The binder, a nanobody, covers a largely helical surface of its target, a metal-binding protein, where alanine, leucine and valine side chains lie among polar and charged ones. The structures and outcomes described here reflect how a computational model sees the interface, and none comes from an experiment.

Target sequence, possibly one domain of the protein: MTSTSSSLNEKTDRDTAPGVVVYVCRSCRSEADPNADPRTGATLAQAAVALGQAEGVDVRSVNCLANCKRGLSAAVRSADGWSYMFGSLSEDDAADLLVGARLLSSAPDGLMPWRGRPDSLKRGLVARIPPLNFTEET

Starting nanobody: EVQLVESGGGLVQTGGSLRLSCTASGSDISKLATGWYRQVPGTQYELVAGINLEGKIKYEDSVKGRFTISRDNAKNTLYLQMNSLKPEDTGMYYCAGLDYERSKASWGQGTQVTVSS

The predicted pose of the binder on its target:
Amino acid sequence: MTSTSSSLNEKTDRDTAPGVVVYVCRSCRSEADPNADPRTGATLAQAAVALGQAEGVDVRSVNCLANCKRGLSAAVRSADGWSYMFGSLSEDDAADLLVGARLLSSAPDGLMPWRGRPDSLKRGLVARIPPLNFTEET
Amino acid sequence: EVQLVESGGGLVQTGGSLRLSCTASGSDISKLATGWYRQVPGTQYELVAGINLEGKIKYEDSVKGRFTISRDNAKNTLYLQMNSLKPEDTGMYYCAGLDYERSKASWGQGTQVTVSS
């Protein structure tokens, strides 16, 4: 459990879902309200960060995820499992991101289950990214 | 649809106490991951205290030891007991609930807490 170099002795914050971080693009605009101030992406990011504090999910605001044309955007990144990029989210989808993060954190195979995944995270899926140590062995 | 209604805010002097209440309707509060948040104008929401689905409680460092979050499932109500209040605690306080079964977050409309010196 606890190996690695000295600077990585992560007795991590026990208030976060283990090994998962959610990144939310704060600069995205929605097509429905492109002139919103704050930007609709900032609204989503603020809500998700706040809910993550209570839920023990590490949620971080990021200036840009390079997907603003298909905003709103977020990524659910796993240390040991697959990571997921989402677009076409709305400002109301903060809860969905938390559900996705918990699903991924709890998945024994490192894949976010389809069953139980919120519709926004099915519809908005852009890509999944294999873990850093991934090898195709069969 | 889950609705959350806060009450109990007001004006109080430094060192005083207030008890905030957040009553849920449309779902049992025991099925929500709940928390109290505050916002000073022009800033983002900050978690003050929360109870997750497993019942684990978390406090923001500046309120630890002074504030107590609790939940009464029979009354469908979340509470925040605020003691030893300081002017820095002034802000709009919101209750929020995350319903994982419905993938919905609900926020109350807020209750103002003002602490005078």

Initially, the binder's framework residues Tyr37, Tyr45, Leu47 and Trp107 lie along the target helix that spans Gln46 to Ala54. Of the binder's complementarity-determining regions (CDRs), CDR2 reaches target Gln53, while CDR3 meets target Leu51, Glu55, Pro118 and the helical stretch from Ala95 to Arg102. Each trial alters the best design so far, called the parent sequence, and is compared with it.

## Trial 1: positions 100 and 105

Binder Tyr100 to Leu is paired with Ala105 to Leu, both in CDR3. The tyrosine hydrogen-bonds to target Glu55 and rests against Val99 and Arg102, while the alanine touches target Leu51. Predicted binding is reduced. The variant cannot be placed reliably; losing the ring or crowding position 105 could be responsible.

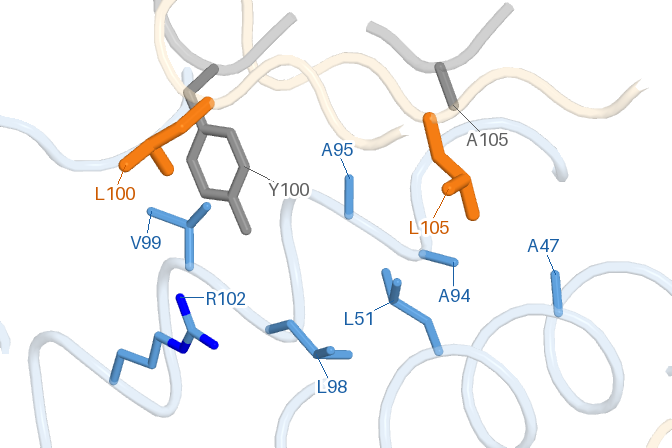
Tyr100 to Leu and Ala105 to Leu near target Leu51, Val99 and Arg102, with old side chains gray, new ones orange and target residues blue. Each close-up shows one of several predicted models, with close polar atoms joined by dashes; the description keeps to bonds found in a majority of the models.

## Trial 2: positions 98 and 100

Binder Leu98 to Asp replaces a CDR3 side chain touching target Glu55, Ala95 and Leu98, while Tyr100 to Phe removes the hydroxyl beside target Glu55. The modelled interaction gets weaker, and no dependable arrangement emerges. Burying a carboxylate between nonpolar residues and a glutamate is a plausible cause, though the pair does not isolate it.

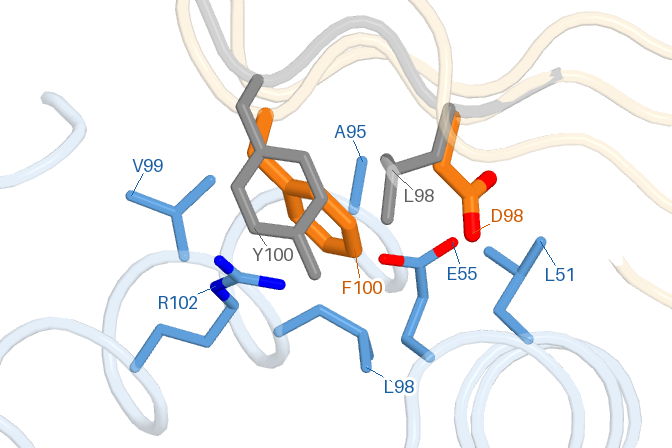
Leu98 to Asp and Tyr100 to Phe, overlaid on the parent pose near target Glu55, Ala95 and Leu98.

## Trial 3: position 57

Binder Ile57 to Leu alters a CDR2 residue with no persistent target contact. Predicted binding is greatly improved, and the variant becomes the parent sequence. Leucine makes no persistent contact either, so the contacts do not explain the gain. Its different branching may influence the shape of CDR2.

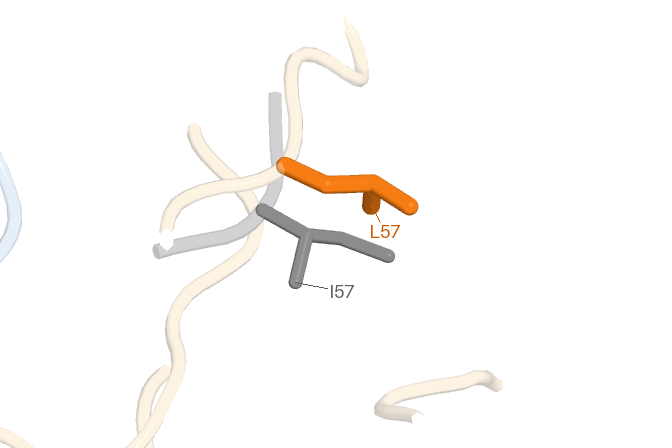
Ile57 to Leu, with no target residue near enough to draw.

## Trial 4: positions 58 and 105

Binder Lys58 to Arg in CDR2 accompanies Ala105 to Ser in CDR3. The lysine hydrogen-bonds to the backbone of target Gln53, and the alanine touches target Leu51. The modelled interaction gets stronger, so both substitutions are kept.

Arg58 hydrogen-bonds to the backbone of target Asp13, forms a salt bridge with Asp15 and lies against Gly56. Ser105 still touches target Leu51, and binder Gln44 gains contact with target Gln46. Arginine's broad guanidinium group may suit this acidic patch, but neither substitution can be credited alone.

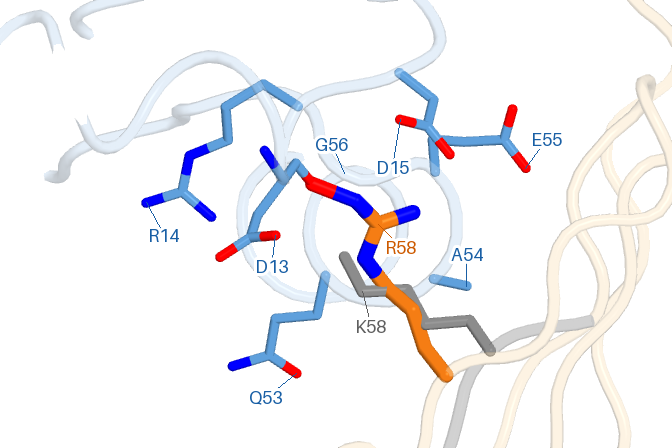
Lys58 to Arg near target Asp13, Asp15, Gln53 and Gly56.

## Trial 5: position 52

Binder Asn52 to Ser shortens a CDR2 side chain that rests on target Glu55. Predicted binding is improved, and the serine is carried forward. It still touches Glu55, which now also meets binder Ala33 and hydrogen-bonds to the backbone of binder Leu53. The smaller residue probably lets the glutamate settle between CDR1 and CDR2.

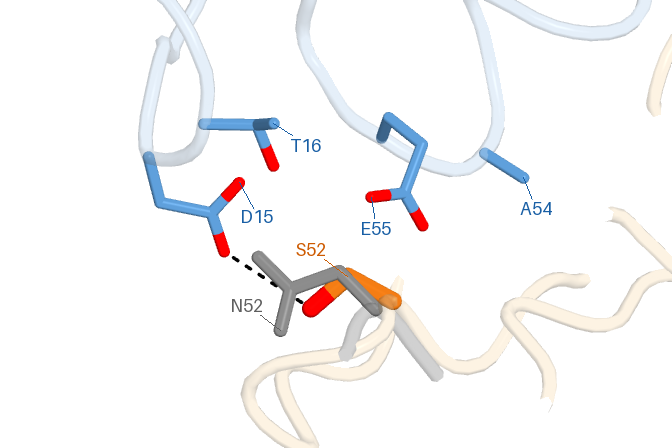
Asn52 to Ser near target Ala54 and Glu55.

## Trial 6: position 98

Binder Leu98 to Val trims the CDR3 residue lying against target Ala95 and Leu98. The result is a weaker modelled interaction. Valine keeps those partners and adds target Leu51, which binder Ser105 no longer touches, while binder Lys56 meets target Asp15. The shorter, β-branched side chain may fill this nonpolar site less well.

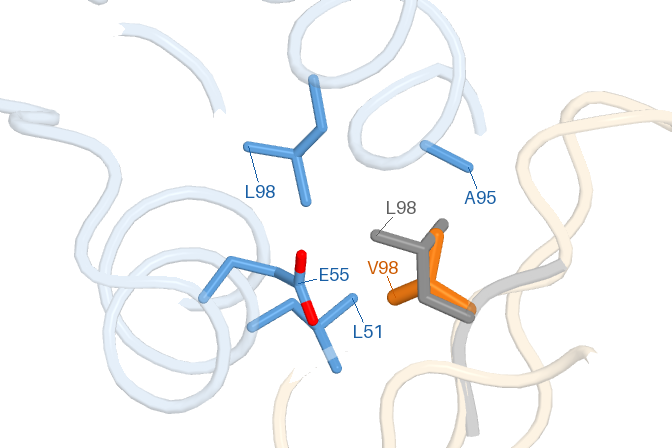
Leu98 to Val among target Leu51, Ala95 and Leu98.

## Trial 7: position 52

Binder Ser52 to Ile puts a larger, nonpolar side chain where serine touches target Glu55. Predicted binding is sharply reduced. No reliable complex is obtained, consistent with isoleucine crowding the glutamate while offering it no polar partner.

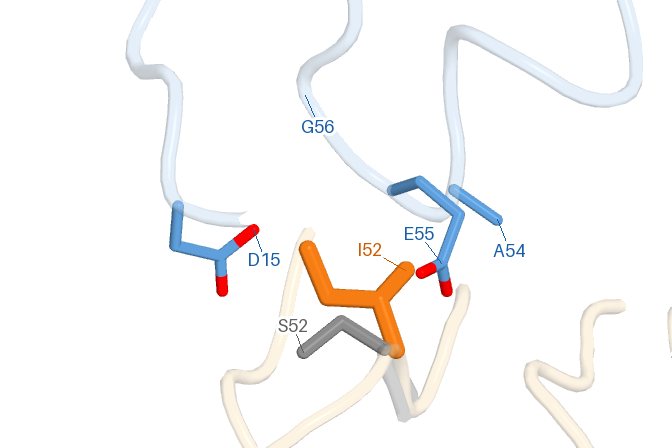
Ser52 to Ile, overlaid on the parent pose near target Ala54, Glu55 and Gly56.

## Trial 8: position 100

Binder Tyr100 to Phe is now made alone. The tyrosine contacts target Thr16, Leu98, Val99 and Arg102, and both touches and hydrogen-bonds to Glu55. Predicted binding is essentially unchanged, and the parent sequence keeps tyrosine.

Phenylalanine preserves these contacts except for Thr16 and the hydrogen bond. Binder Lys56 no longer rests on target Asp13, and binder Arg58 trades its salt bridge with target Asp15 for contact with Gly56. The ring appears to matter more than the hydroxyl, which points to aspartate as the problem in trial 2.

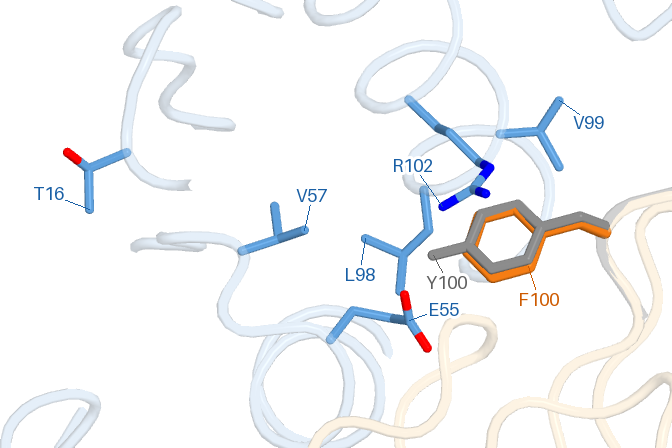
Tyr100 to Phe near target Glu55, Leu98, Val99 and Arg102.

## Trial 9: positions 33 and 56

Binder Ala33 to Thr in CDR1 is combined with Lys56 to Tyr in CDR2. The alanine touches target Glu55, and the lysine forms a salt bridge with target Asp13. Together, the substitutions weaken the modelled interaction.

Thr33 gains a hydrogen bond to target Glu55 and contact with Ala54, while Tyr56 lies against target Lys11. Binder Arg58 loses its bonds to target Asp15 and Ala54, and binder Tyr100 leaves target Thr16. These losses may outweigh the new bond, although the individual effects are unresolved.

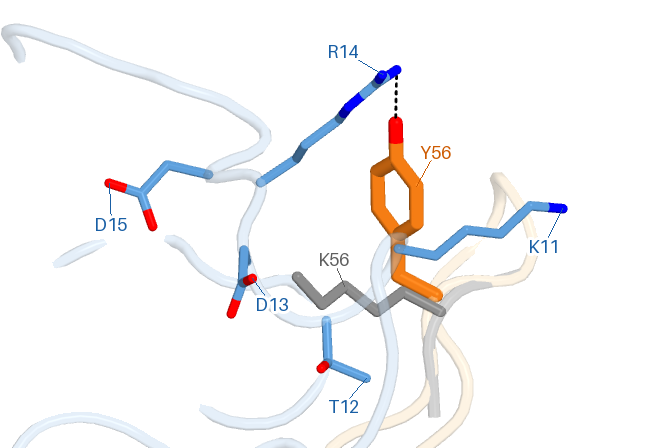
Lys56 to Tyr near target Lys11, Asp13 and Asp15.

## Trial 10: position 100

Binder Tyr100 to Glu puts an acid in place of the ring lying against target Glu55, Leu98, Val99 and Arg102. The modelled interaction gets much weaker, leaving the binder's position uncertain. Although glutamate could in principle pair with Arg102, it probably sacrifices nonpolar packing and repels Glu55.

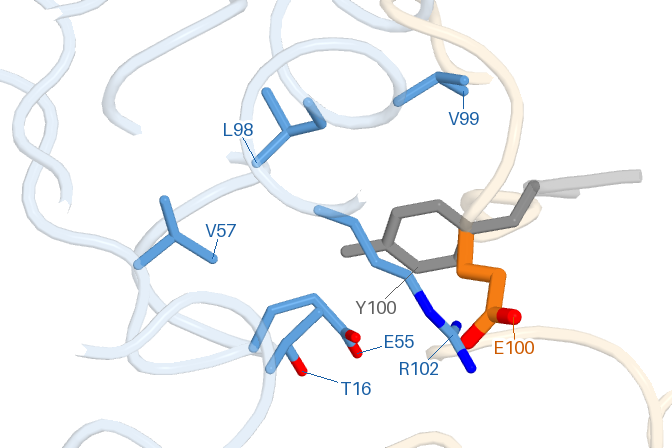
Tyr100 to Glu, overlaid on the parent pose near target Glu55, Val99 and Arg102.

## Trial 11: positions 57 and 58

Binder Leu57 to Ile and Arg58 to Lys restore two starting residues. The leucine has no lasting target contact, whereas the arginine pairs with target Asp15 and hydrogen-bonds to the backbone of Ala54. Predicted binding is greatly reduced.

Lys58 instead touches target Arg14 and bonds to the backbone of Gln53. Binder Leu98 gains contact with target Glu55, but binder Ser52, Lys56 and Tyr100 lose their packing against target Glu55, Asp13 and Thr16, respectively. Such scattered changes suggest that CDR2 sits differently.

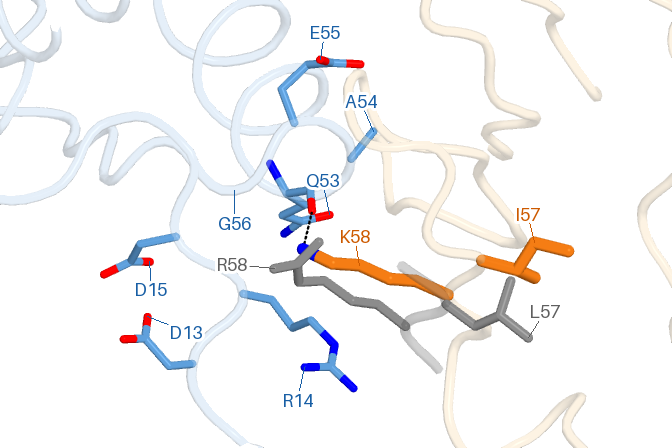
Leu57 to Ile and Arg58 to Lys, with target Arg14, Asp15, Gln53 and Ala54.

## Trial 12: position 58

Binder Arg58 to Lys, by itself, changes the partner of target Asp15 and Ala54 while conserving its charge. The modelled interaction is far weaker, with no trustworthy placement. Positive charge alone seems insufficient, and arginine's reach and hydrogen-bonding geometry probably matter.

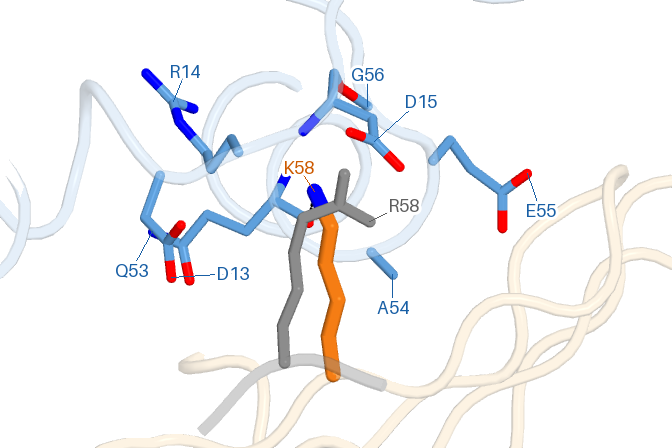
Arg58 to Lys near target Asp15, Gln53 and Ala54.

## Trial 13: positions 52 and 100

Binder Ser52 to Arg and Tyr100 to Gln alter two neighbours of target Glu55, the tyrosine also covering target Leu98, Val99 and Arg102. A large reduction in predicted binding follows, and the complex is poorly defined. Arginine may be too bulky despite its complementary charge, or glutamine may be a poor replacement for the ring, or both.

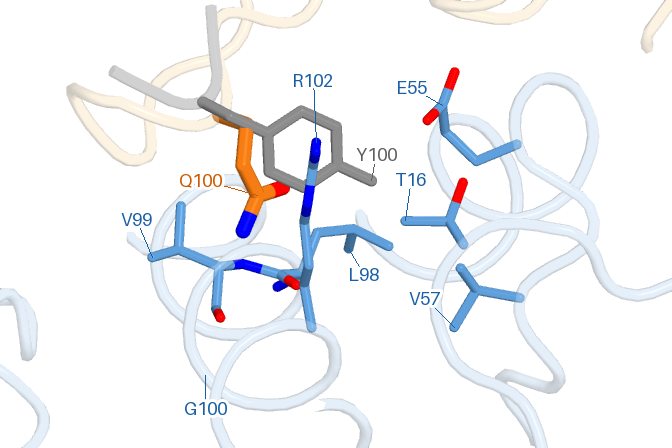
Tyr100 to Gln, overlaid on the parent pose near target Glu55, Leu98, Val99 and Arg102.

## Trial 14: position 105

Binder Ser105 to Val enlarges the CDR3 residue touching target Leu51. The modelled interaction becomes much weaker. The binder shifts, and Val105 meets target Ala47 instead. Binder Leu47 loses its backbone hydrogen bond to target Gln53, while binder Tyr100 loses its bond to target Glu55 and its contact with Thr16. There seems to be too little room here for a branched side chain.

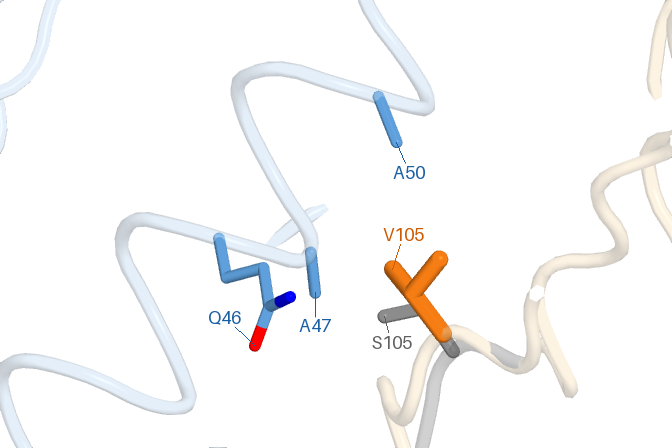
Ser105 to Val near target Gln46, Ala47 and Ala50, with the parent binder overlaid on the new pose.

## Trial 15: positions 33 and 100

Binder Ala33 to Ser is joined by Tyr100 to Phe. Both old residues touch target Glu55, and the tyrosine also hydrogen-bonds to it. Predicted binding is improved, and both substitutions enter the parent sequence.

Ser33 now hydrogen-bonds to target Glu55, while Phe100 lies against target Glu55, Leu98, Val99 and Arg102. The contacts of binder Lys56 and Arg58 change as in trial 8. Because phenylalanine alone makes little difference, the gain probably comes from serine's new bond, possibly helped by the pairing.

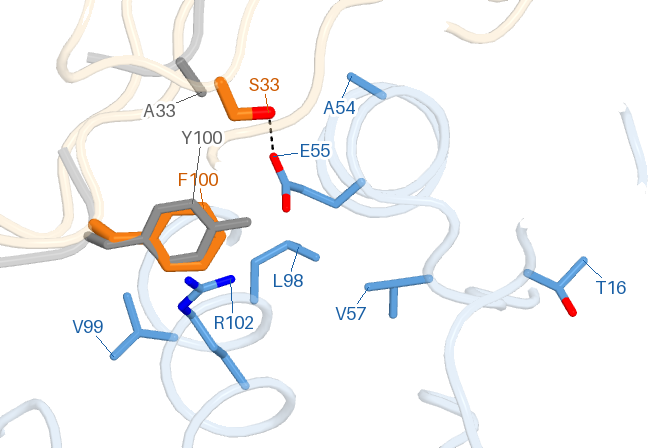
Ala33 to Ser and Tyr100 to Phe around target Glu55, with Val99 and Arg102 nearby.

## Trial 16: position 58

Binder Arg58 to Phe replaces a side chain that hydrogen-bonds to the backbone of target Ala54 and rests on Gly56. Predicted binding is greatly reduced. The variant has no reliable orientation, plausibly because phenylalanine can neither donate that hydrogen bond nor complement the nearby acids.

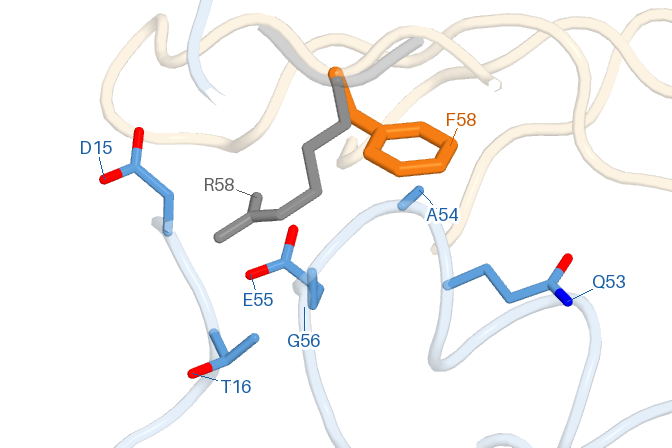
Arg58 to Phe, overlaid on the parent pose near target Asp15, Ala54 and Gly56.

## The resulting interface

The best design is that of trial 15, whose predicted binding is greatly improved over the start. It carries Ala33 to Ser, Asn52 to Ser, Ile57 to Leu, Lys58 to Arg, Tyr100 to Phe and Ala105 to Ser.

Final nanobody: EVQLVESGGGLVQTGGSLRLSCTASGSDISKLSTGWYRQVPGTQYELVAGISLEGKLRYEDSVKGRFTISRDNAKNTLYLQMNSLKPEDTGMYYCAGLDFERSKSSWGQGTQVTVSS

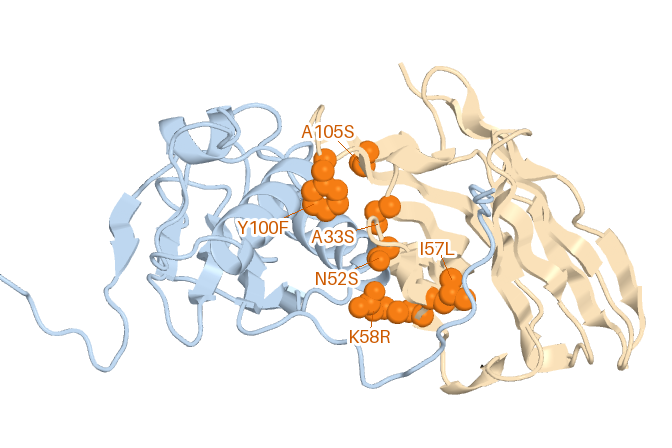
The final complex, with the target pale blue, the binder pale orange and side chains that differ from the start as orange spheres.

The predictions favour a binder that surrounds target Glu55 with small polar groups, supplied by Ser33, Ser52 and the backbone of Leu53. Against the target helix from Ala95 to Arg102, they favour leucine at binder position 98 and an aromatic ring at 100, whose hydroxyl is dispensable. Arginine is preferred at binder position 58, where it reaches the target backbone even without a salt bridge, and leucine at 57, for reasons the contacts do not reveal. Binder position 105, beside target Leu51, is best kept small. The binder's framework residues Tyr37, Thr43, Leu47 and Trp107 contact the helix from target Gln46 to Ala54, although no trial tests them.

The predictions disfavour isoleucine at binder position 52, lysine or phenylalanine at 58, valine at 98 or 105, and glutamate at 100. Paired substitutions cast less certain doubt on arginine at 52, tyrosine at 56 and aspartate at 98. Overall, they favour leaving target Glu55 room and hydrogen-bond donors while keeping the neighbouring nonpolar helix face covered with well-fitting nonpolar side chains.